The target was a putative quinol monooxygenase from Pseudomonas syringae.

Target sequence: SVVESAALLQFQHEPGCQAYALLTDLEDPTRFVSYESWDDEAALQAHMKAPTLTNAMPVLENILAEPMQQIRLNQLPGSTV

Starting minibinder sequence: QITVRVEVPGSASPAAIRLAYFEAIIRGAMILEEKQKEAEEEEKKGKKKKPPTMTLDPPYIDENGNIVIEITINV

Backbone model:
């Protein structure tokens, strides 16, 4: 059986996290994307400033082909995540 | 020194390998946070301690054909 990722479970259980998914680009295996949904701006900012994430970022950035990019989105009415 | 070790089959897809890196790095970051808190407590007691560090080691193939990804935490 597949063992669930401890990293994803950590983020998914953070206060205010509604969804956290890690995805890869089917056309470019060196590119990955996180899809995230948070209750409000404060919850997102707490996640982004958490020591776990700030400790991980320098190492994550060393293995990325390009700098991380963030796109901030609103959910349209009637959509589901 | 503490080592976080994540293995995937040598036949693993690029996506599985990438998830293994993500897992190793985040697990390492969680341990580093714990060690940073411990170092802060020692500093409050007047002890000088080198800050703990985290490094991603070069991956390798083990004797069973698994891809091994390791993070080293130096305290």

Every structure here was modeled, and every statement about binding is a prediction drawn from those models, not a measurement.

The first mutant, R18Y in the binder's first helix, improved predicted binding. Arg18 had rested against target Thr30 and Phe32 and hydrogen-bonded to the Thr30 backbone. Tyr18 kept only Phe32, but binder Pro14 now reached target Thr30 and binder Leu19 met target Leu22. An aromatic ring may have suited this largely nonpolar patch better than a charged side chain. This mutant became the incumbent, the best design so far.

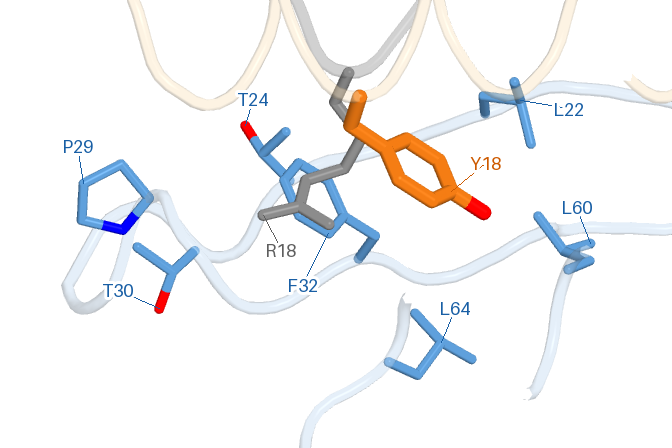
R18Y near target Leu22, Thr30 and Phe32, with the old side chain gray, the new one orange and target residues blue. Each close-up shows one of several predicted models, with close polar atoms joined by dashes; the discussion ignores those that don't recur across predictions.

With Y18E/F22D/M30F, all in the same helix, predicted affinity fell sharply. In the incumbent, Tyr18 had touched target Phe32, Met30 had touched target Gln10, and Phe22 had nestled among target Ala7, Leu8, Phe11 and Leu22. The mutant could not be placed reliably. Burying carboxylates against nonpolar residues was a plausible cost, although no single substitution could be blamed.

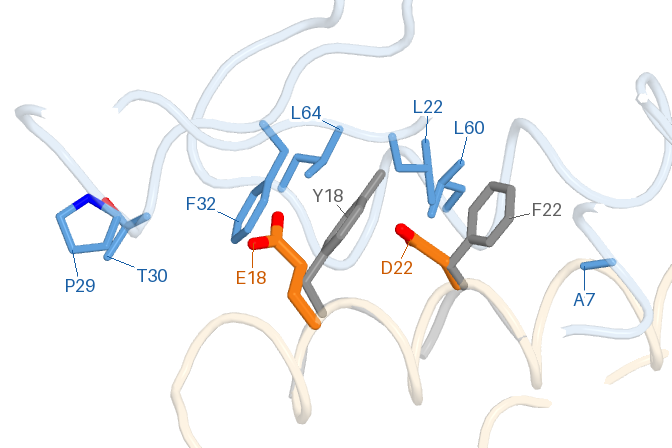
F22D and Y18E overlaid on the incumbent's pose, near target Ala7, Leu22 and Phe32.

Predicted affinity rose with E33A/M54L. In the binder's helix, Ala33 kept Glu33's contact with target Pro51 but gave up its hydrogen bond to Thr52. In the second strand, Leu54 only grazed target Val59, where Met54 had packed. Elsewhere, binder Ile25 gained target Ile63, binder Met30 gained target Thr52, and the backbone of binder Ala29 hydrogen-bonded to target Asn55. The helix may have settled more closely, though neither substitution was tested alone. Both were carried forward.

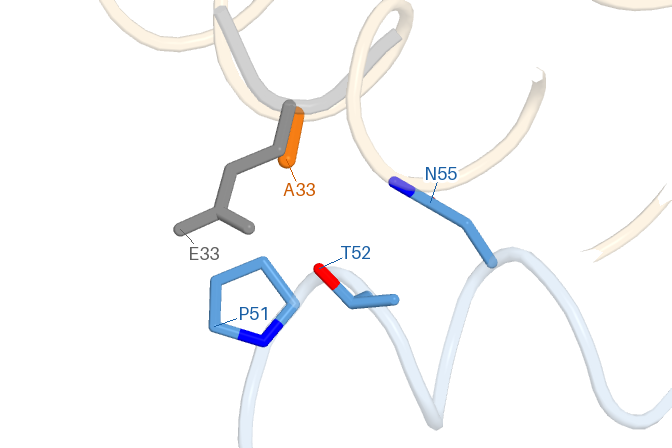
E33A beside target Pro51, Thr52 and Asn55.

E23R was predicted to be very harmful. Binder Glu23, in the first helix, had lain against target Ser5 and Ala6, hydrogen-bonding to Ser5 and to the backbone of Ala6 and Ala7. Those residues begin a target helix, where exposed backbone NH groups typically welcome a carboxylate. Arginine's positive side chain cannot accept such bonds, which may explain why no dependable complex emerged.

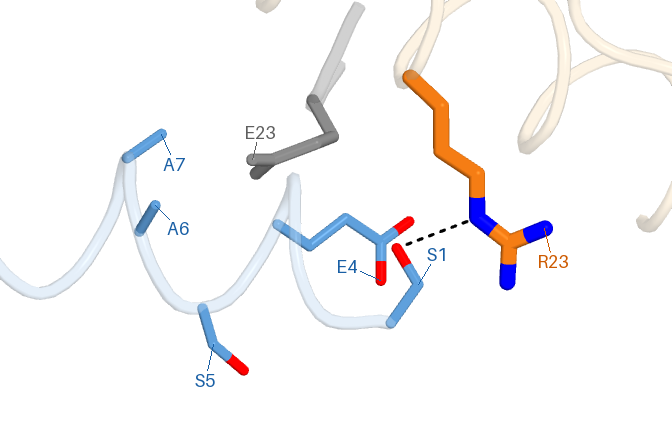
E23R with target Glu4, Ser5, Ala6 and Ala7.

A29R greatly reduced predicted binding. The small Ala29 of the binder's helix had fitted against target Thr52, Asn55 and Ala56, close enough for its backbone to bond with Asn55. The mutant's position on the target was uncertain, but arginine probably needed more room than these closely apposed helices allowed.

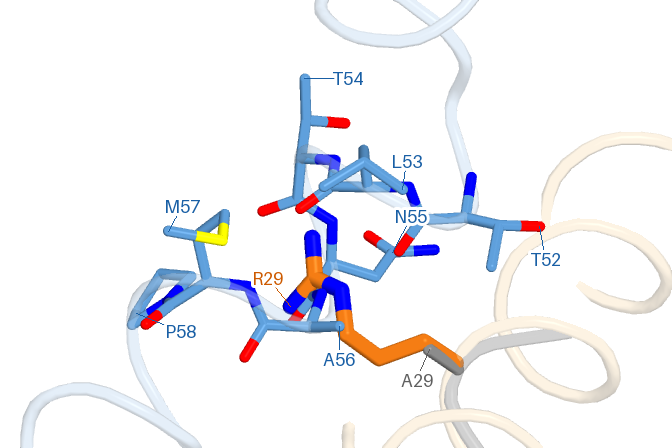
A29R superimposed on the incumbent's pose, beside target Thr52, Asn55 and Ala56.

Y18R/L54M restored two starting residues, and predicted affinity was lower. Binder Met54 regained its packing against target Val59. Arg18 touched target Thr30 and Phe32, whereas the incumbent's Tyr18 had touched Phe32 and Ile63. Binder Pro14 and Leu19 lost target Thr30 and Leu22, respectively. This mirrored the first mutant and suggested that tyrosine helped partly by seating its neighbors.

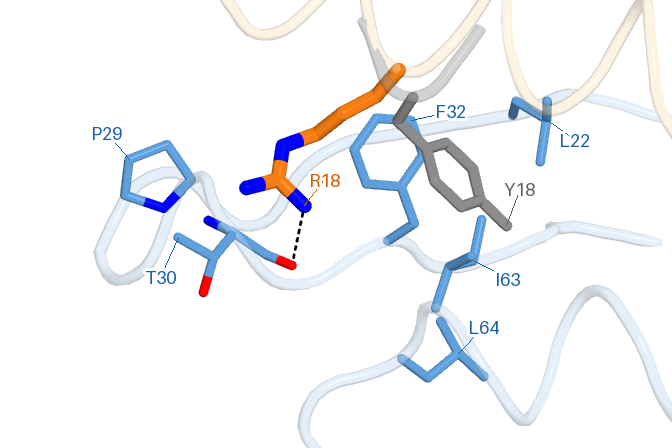
Y18R among target Thr30, Phe32 and Ile63.

For P14A/A15R/L19Y, near the start of the binder's helix, predicted affinity fell steeply. Arg15 hydrogen-bonded to target Thr24, which Ala15 had only brushed, and Tyr19 added target Leu8 to the existing Leu22 contact. Binder Tyr18 also reached target Thr30. However, Ala14 lost proline's hold on that threonine, and binder Ile25 lost target Ile63. The larger side chains may have made local gains at the expense of the overall fit, or the proline itself may have mattered.

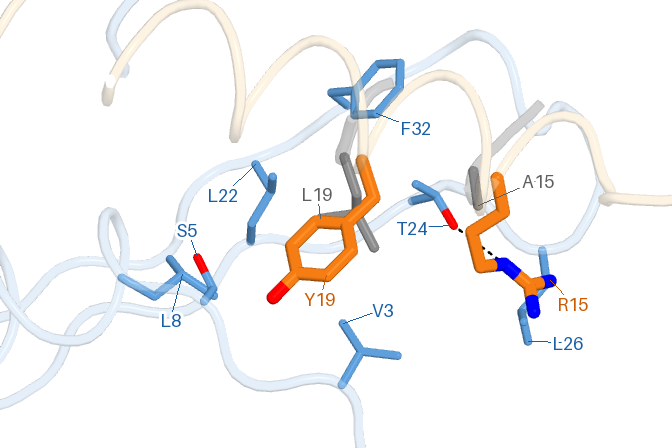
A15R and L19Y with target Leu8, Leu22 and Thr24.

The helix substitutions A15G/R27Q/A29G were predicted to be helpful. Gly15, like alanine, merely skimmed target Thr24, Pro29 and Phe32, while Gln27 had little of Arg27's contact with target Ala6. Gly29 gave up alanine's packing but kept the backbone hydrogen bond to target Asn55, and binder Tyr18 gained target Leu60. Smaller side chains may have allowed a closer approach, but the contacts did not clearly explain the gain. All three substitutions entered the incumbent.

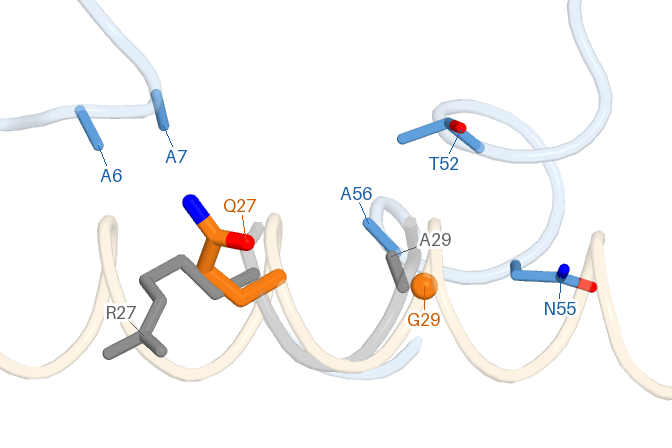
A29G and R27Q with target Ala6, Ala7, Thr52, Asn55 and Ala56.

Q27F/L32Y gave much lower predicted affinity. On the binder's helix, Gln27 had lightly touched target Ala6 and Ala7, and Leu32 had leaned on target Asn55. Aromatic rings may have been too bulky at one or both sites, but without a trustworthy model of the complex the cause remained open.

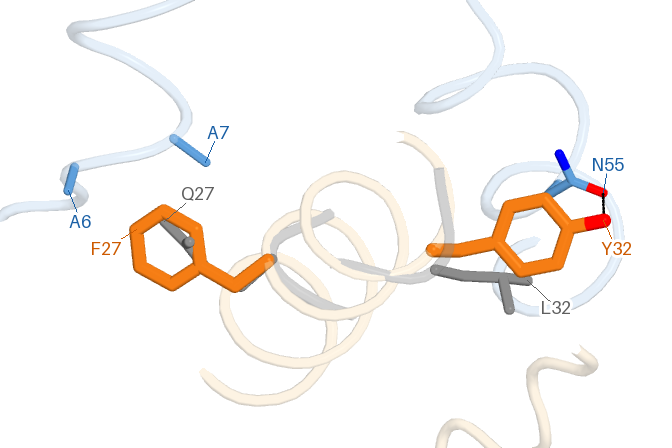
Q27F and L32Y near target Ala6, Ala7 and Asn55.

Q36N left predicted binding essentially unchanged. Gln36, farther along the binder's helix, had hydrogen-bonded to target Asn55, which the shorter asparagine scarcely reached. That bond apparently contributed little, as is common where water competes for polar groups. The incumbent kept Gln36.

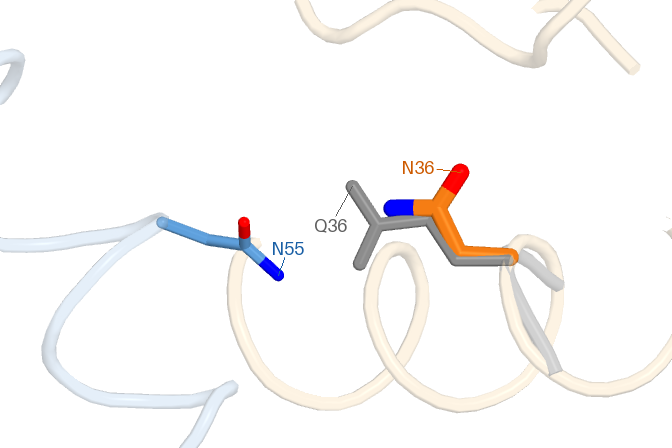
Q36N beside target Asn55.

Predicted binding was strongly reduced by Y18R/I26M/L32F. Along the incumbent's helix, Tyr18 had contacted target Phe32 and Leu60, Ile26 target Ala7 and Phe11, and Leu32 target Asn55. The mutant found no convincing placement. Arginine had already fared worse than tyrosine at position 18, but its share of this loss could not be separated.

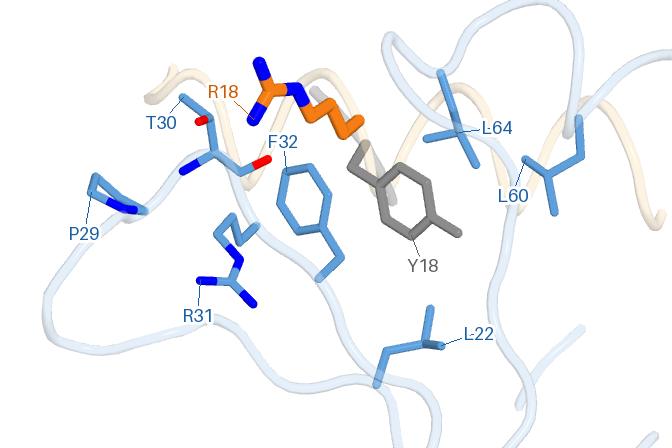
Y18R laid onto the incumbent's pose, near target Thr30, Phe32 and Leu60.

G15Q/Y18L/L56M was predicted to be highly harmful. Binder Gln15 gained firmer contact with target Thr24, but Leu18 held only target Phe32 and no longer reached Leu60. In the second strand, Met56 barely met target Val59, against which Leu56 had rested. Binder Pro14 and Ile25 also lost target Thr30 and Ile63, respectively. Both mutants that enlarged position 15 thus fared badly, hinting at limited space, though each carried other substitutions.

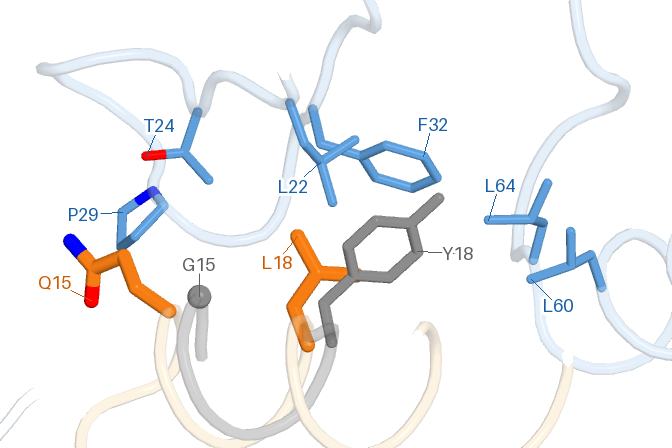
Y18L and G15Q with target Thr24, Phe32 and Leu60.

E23L made predicted affinity fall far below the incumbent's. Binder Leu23 found contacts with target Val3, Ser5 and Leu22, but could not reproduce glutamate's hydrogen bonds. Packing shifted elsewhere too: binder Tyr18 traded target Leu60 for Thr30, and binder Phe22 lost target Ala7 as binder Met30 gained it. With both leucine and arginine strongly disfavored, the carboxylate appeared to anchor the helix.

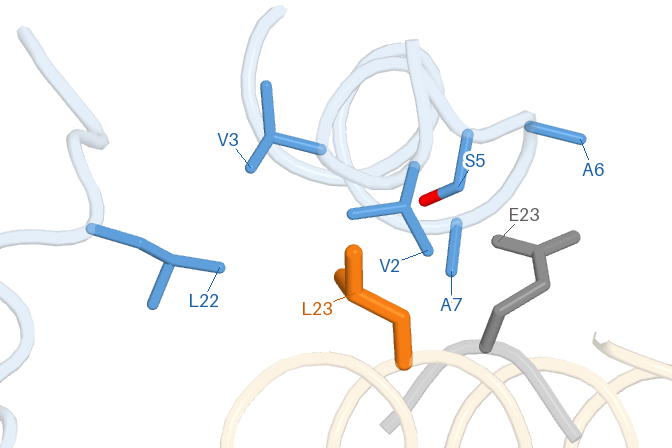
E23L among target Val3, Ser5, Ala6, Ala7 and Leu22.

With I26L, predicted binding was greatly reduced. Binder Ile26 had touched target Ala7 and Phe11, whereas leucine kept only Phe11. Binder Phe22 gained target Phe32 but lost Ala7, and binder Pro14 and Tyr18 lost target Thr30 and Leu60, respectively. Leucine and isoleucine are isomers that differ in where they branch, so this helix position seemed to need a particular shape as well as hydrophobicity.

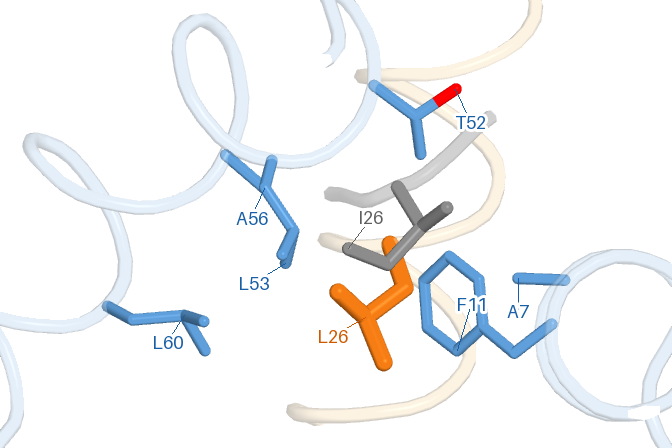
I26L with target Ala7, Phe11, Ala56 and Leu60.

Predicted affinity was far lower for F22M. The ring of binder Phe22 had spanned target Ala7, Leu8, Phe11, Tyr20 and Leu22, of which methionine retained only Leu8 and Leu22. Neighboring binder Glu23 also lost its packing against target Ser5. A slender, flexible side chain probably could not fill the hollow that the broad ring had occupied.

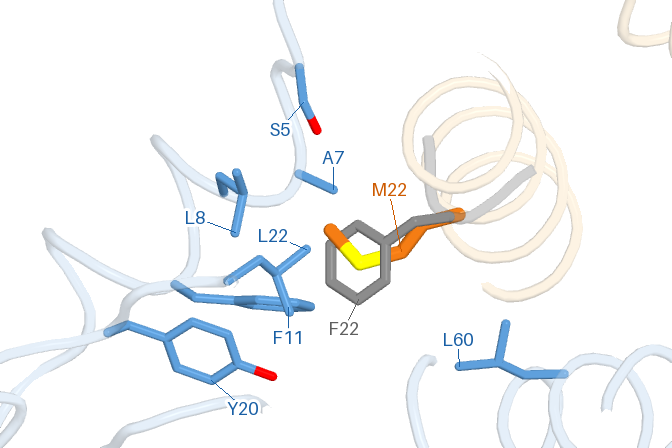
F22M among target Ala7, Leu8, Phe11, Tyr20 and Leu22.

A16K was predicted to be harmless, with no clear benefit. Neither alanine nor lysine at this position of the binder's helix made lasting contact with the target, so the added charge presumably stayed in solvent. The incumbent was retained.

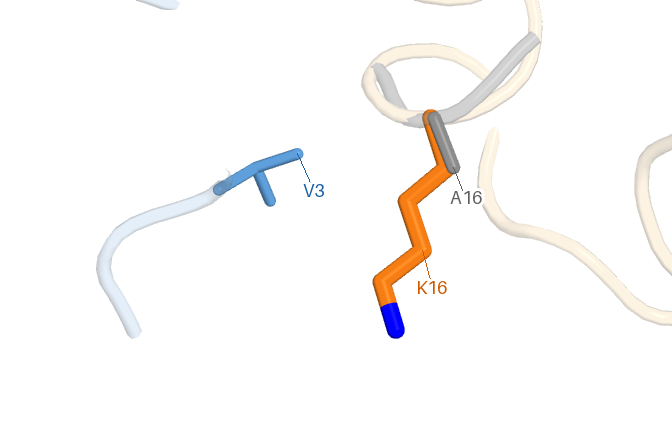
A16K with target Val3.

The best design overall was the incumbent carrying A15G/R18Y/R27Q/A29G/E33A/M54L. Its interface was modeled with confidence, and its predicted affinity was far higher than that of the starting design.

Final sequence: QITVRVEVPGSASPGAIYLAYFEAIIQGGMILAEKQKEAEEEEKKGKKKKPPTLTLDPPYIDENGNIVIEITINV

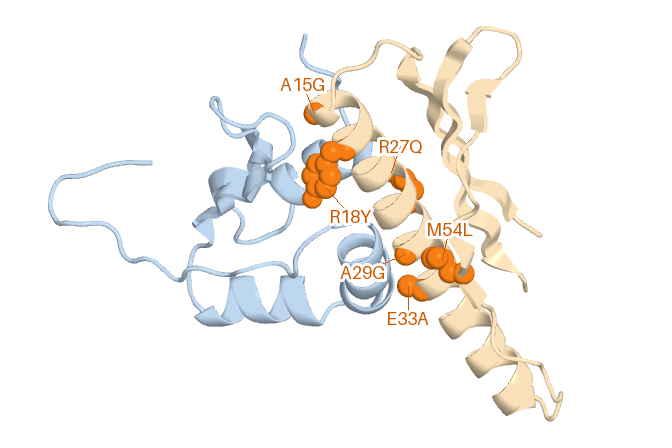
The final complex, with the target pale blue, the binder pale orange and side chains that differ from the start as orange spheres.

For this target, the predictions favored a binder helix with a closely fitted nonpolar face and a polar anchor. The clearest preferences were a broad aromatic Phe22 against target Leu8, Phe11 and Leu22, a beta-branched Ile26 against target Ala7 and Phe11, and a Glu23 carboxylate bonding to target Ser5 and the backbone just beyond it. Binder Tyr18 was preferred to arginine beside target Phe32. Binder Tyr21, Ile25 and Leu56 covered the nonpolar surface around target Val59 and Ile63, although their individual contributions were not tested.

The predictions also favored small residues at binder position 29 and, less certainly, 15, while the hydrogen bonds from positions 33 and 36 appeared dispensable. They argued against putting charge into the nonpolar face, adding bulk where the helices meet, removing the Glu23 carboxylate, and making even conservative-looking swaps at Phe22 or Ile26.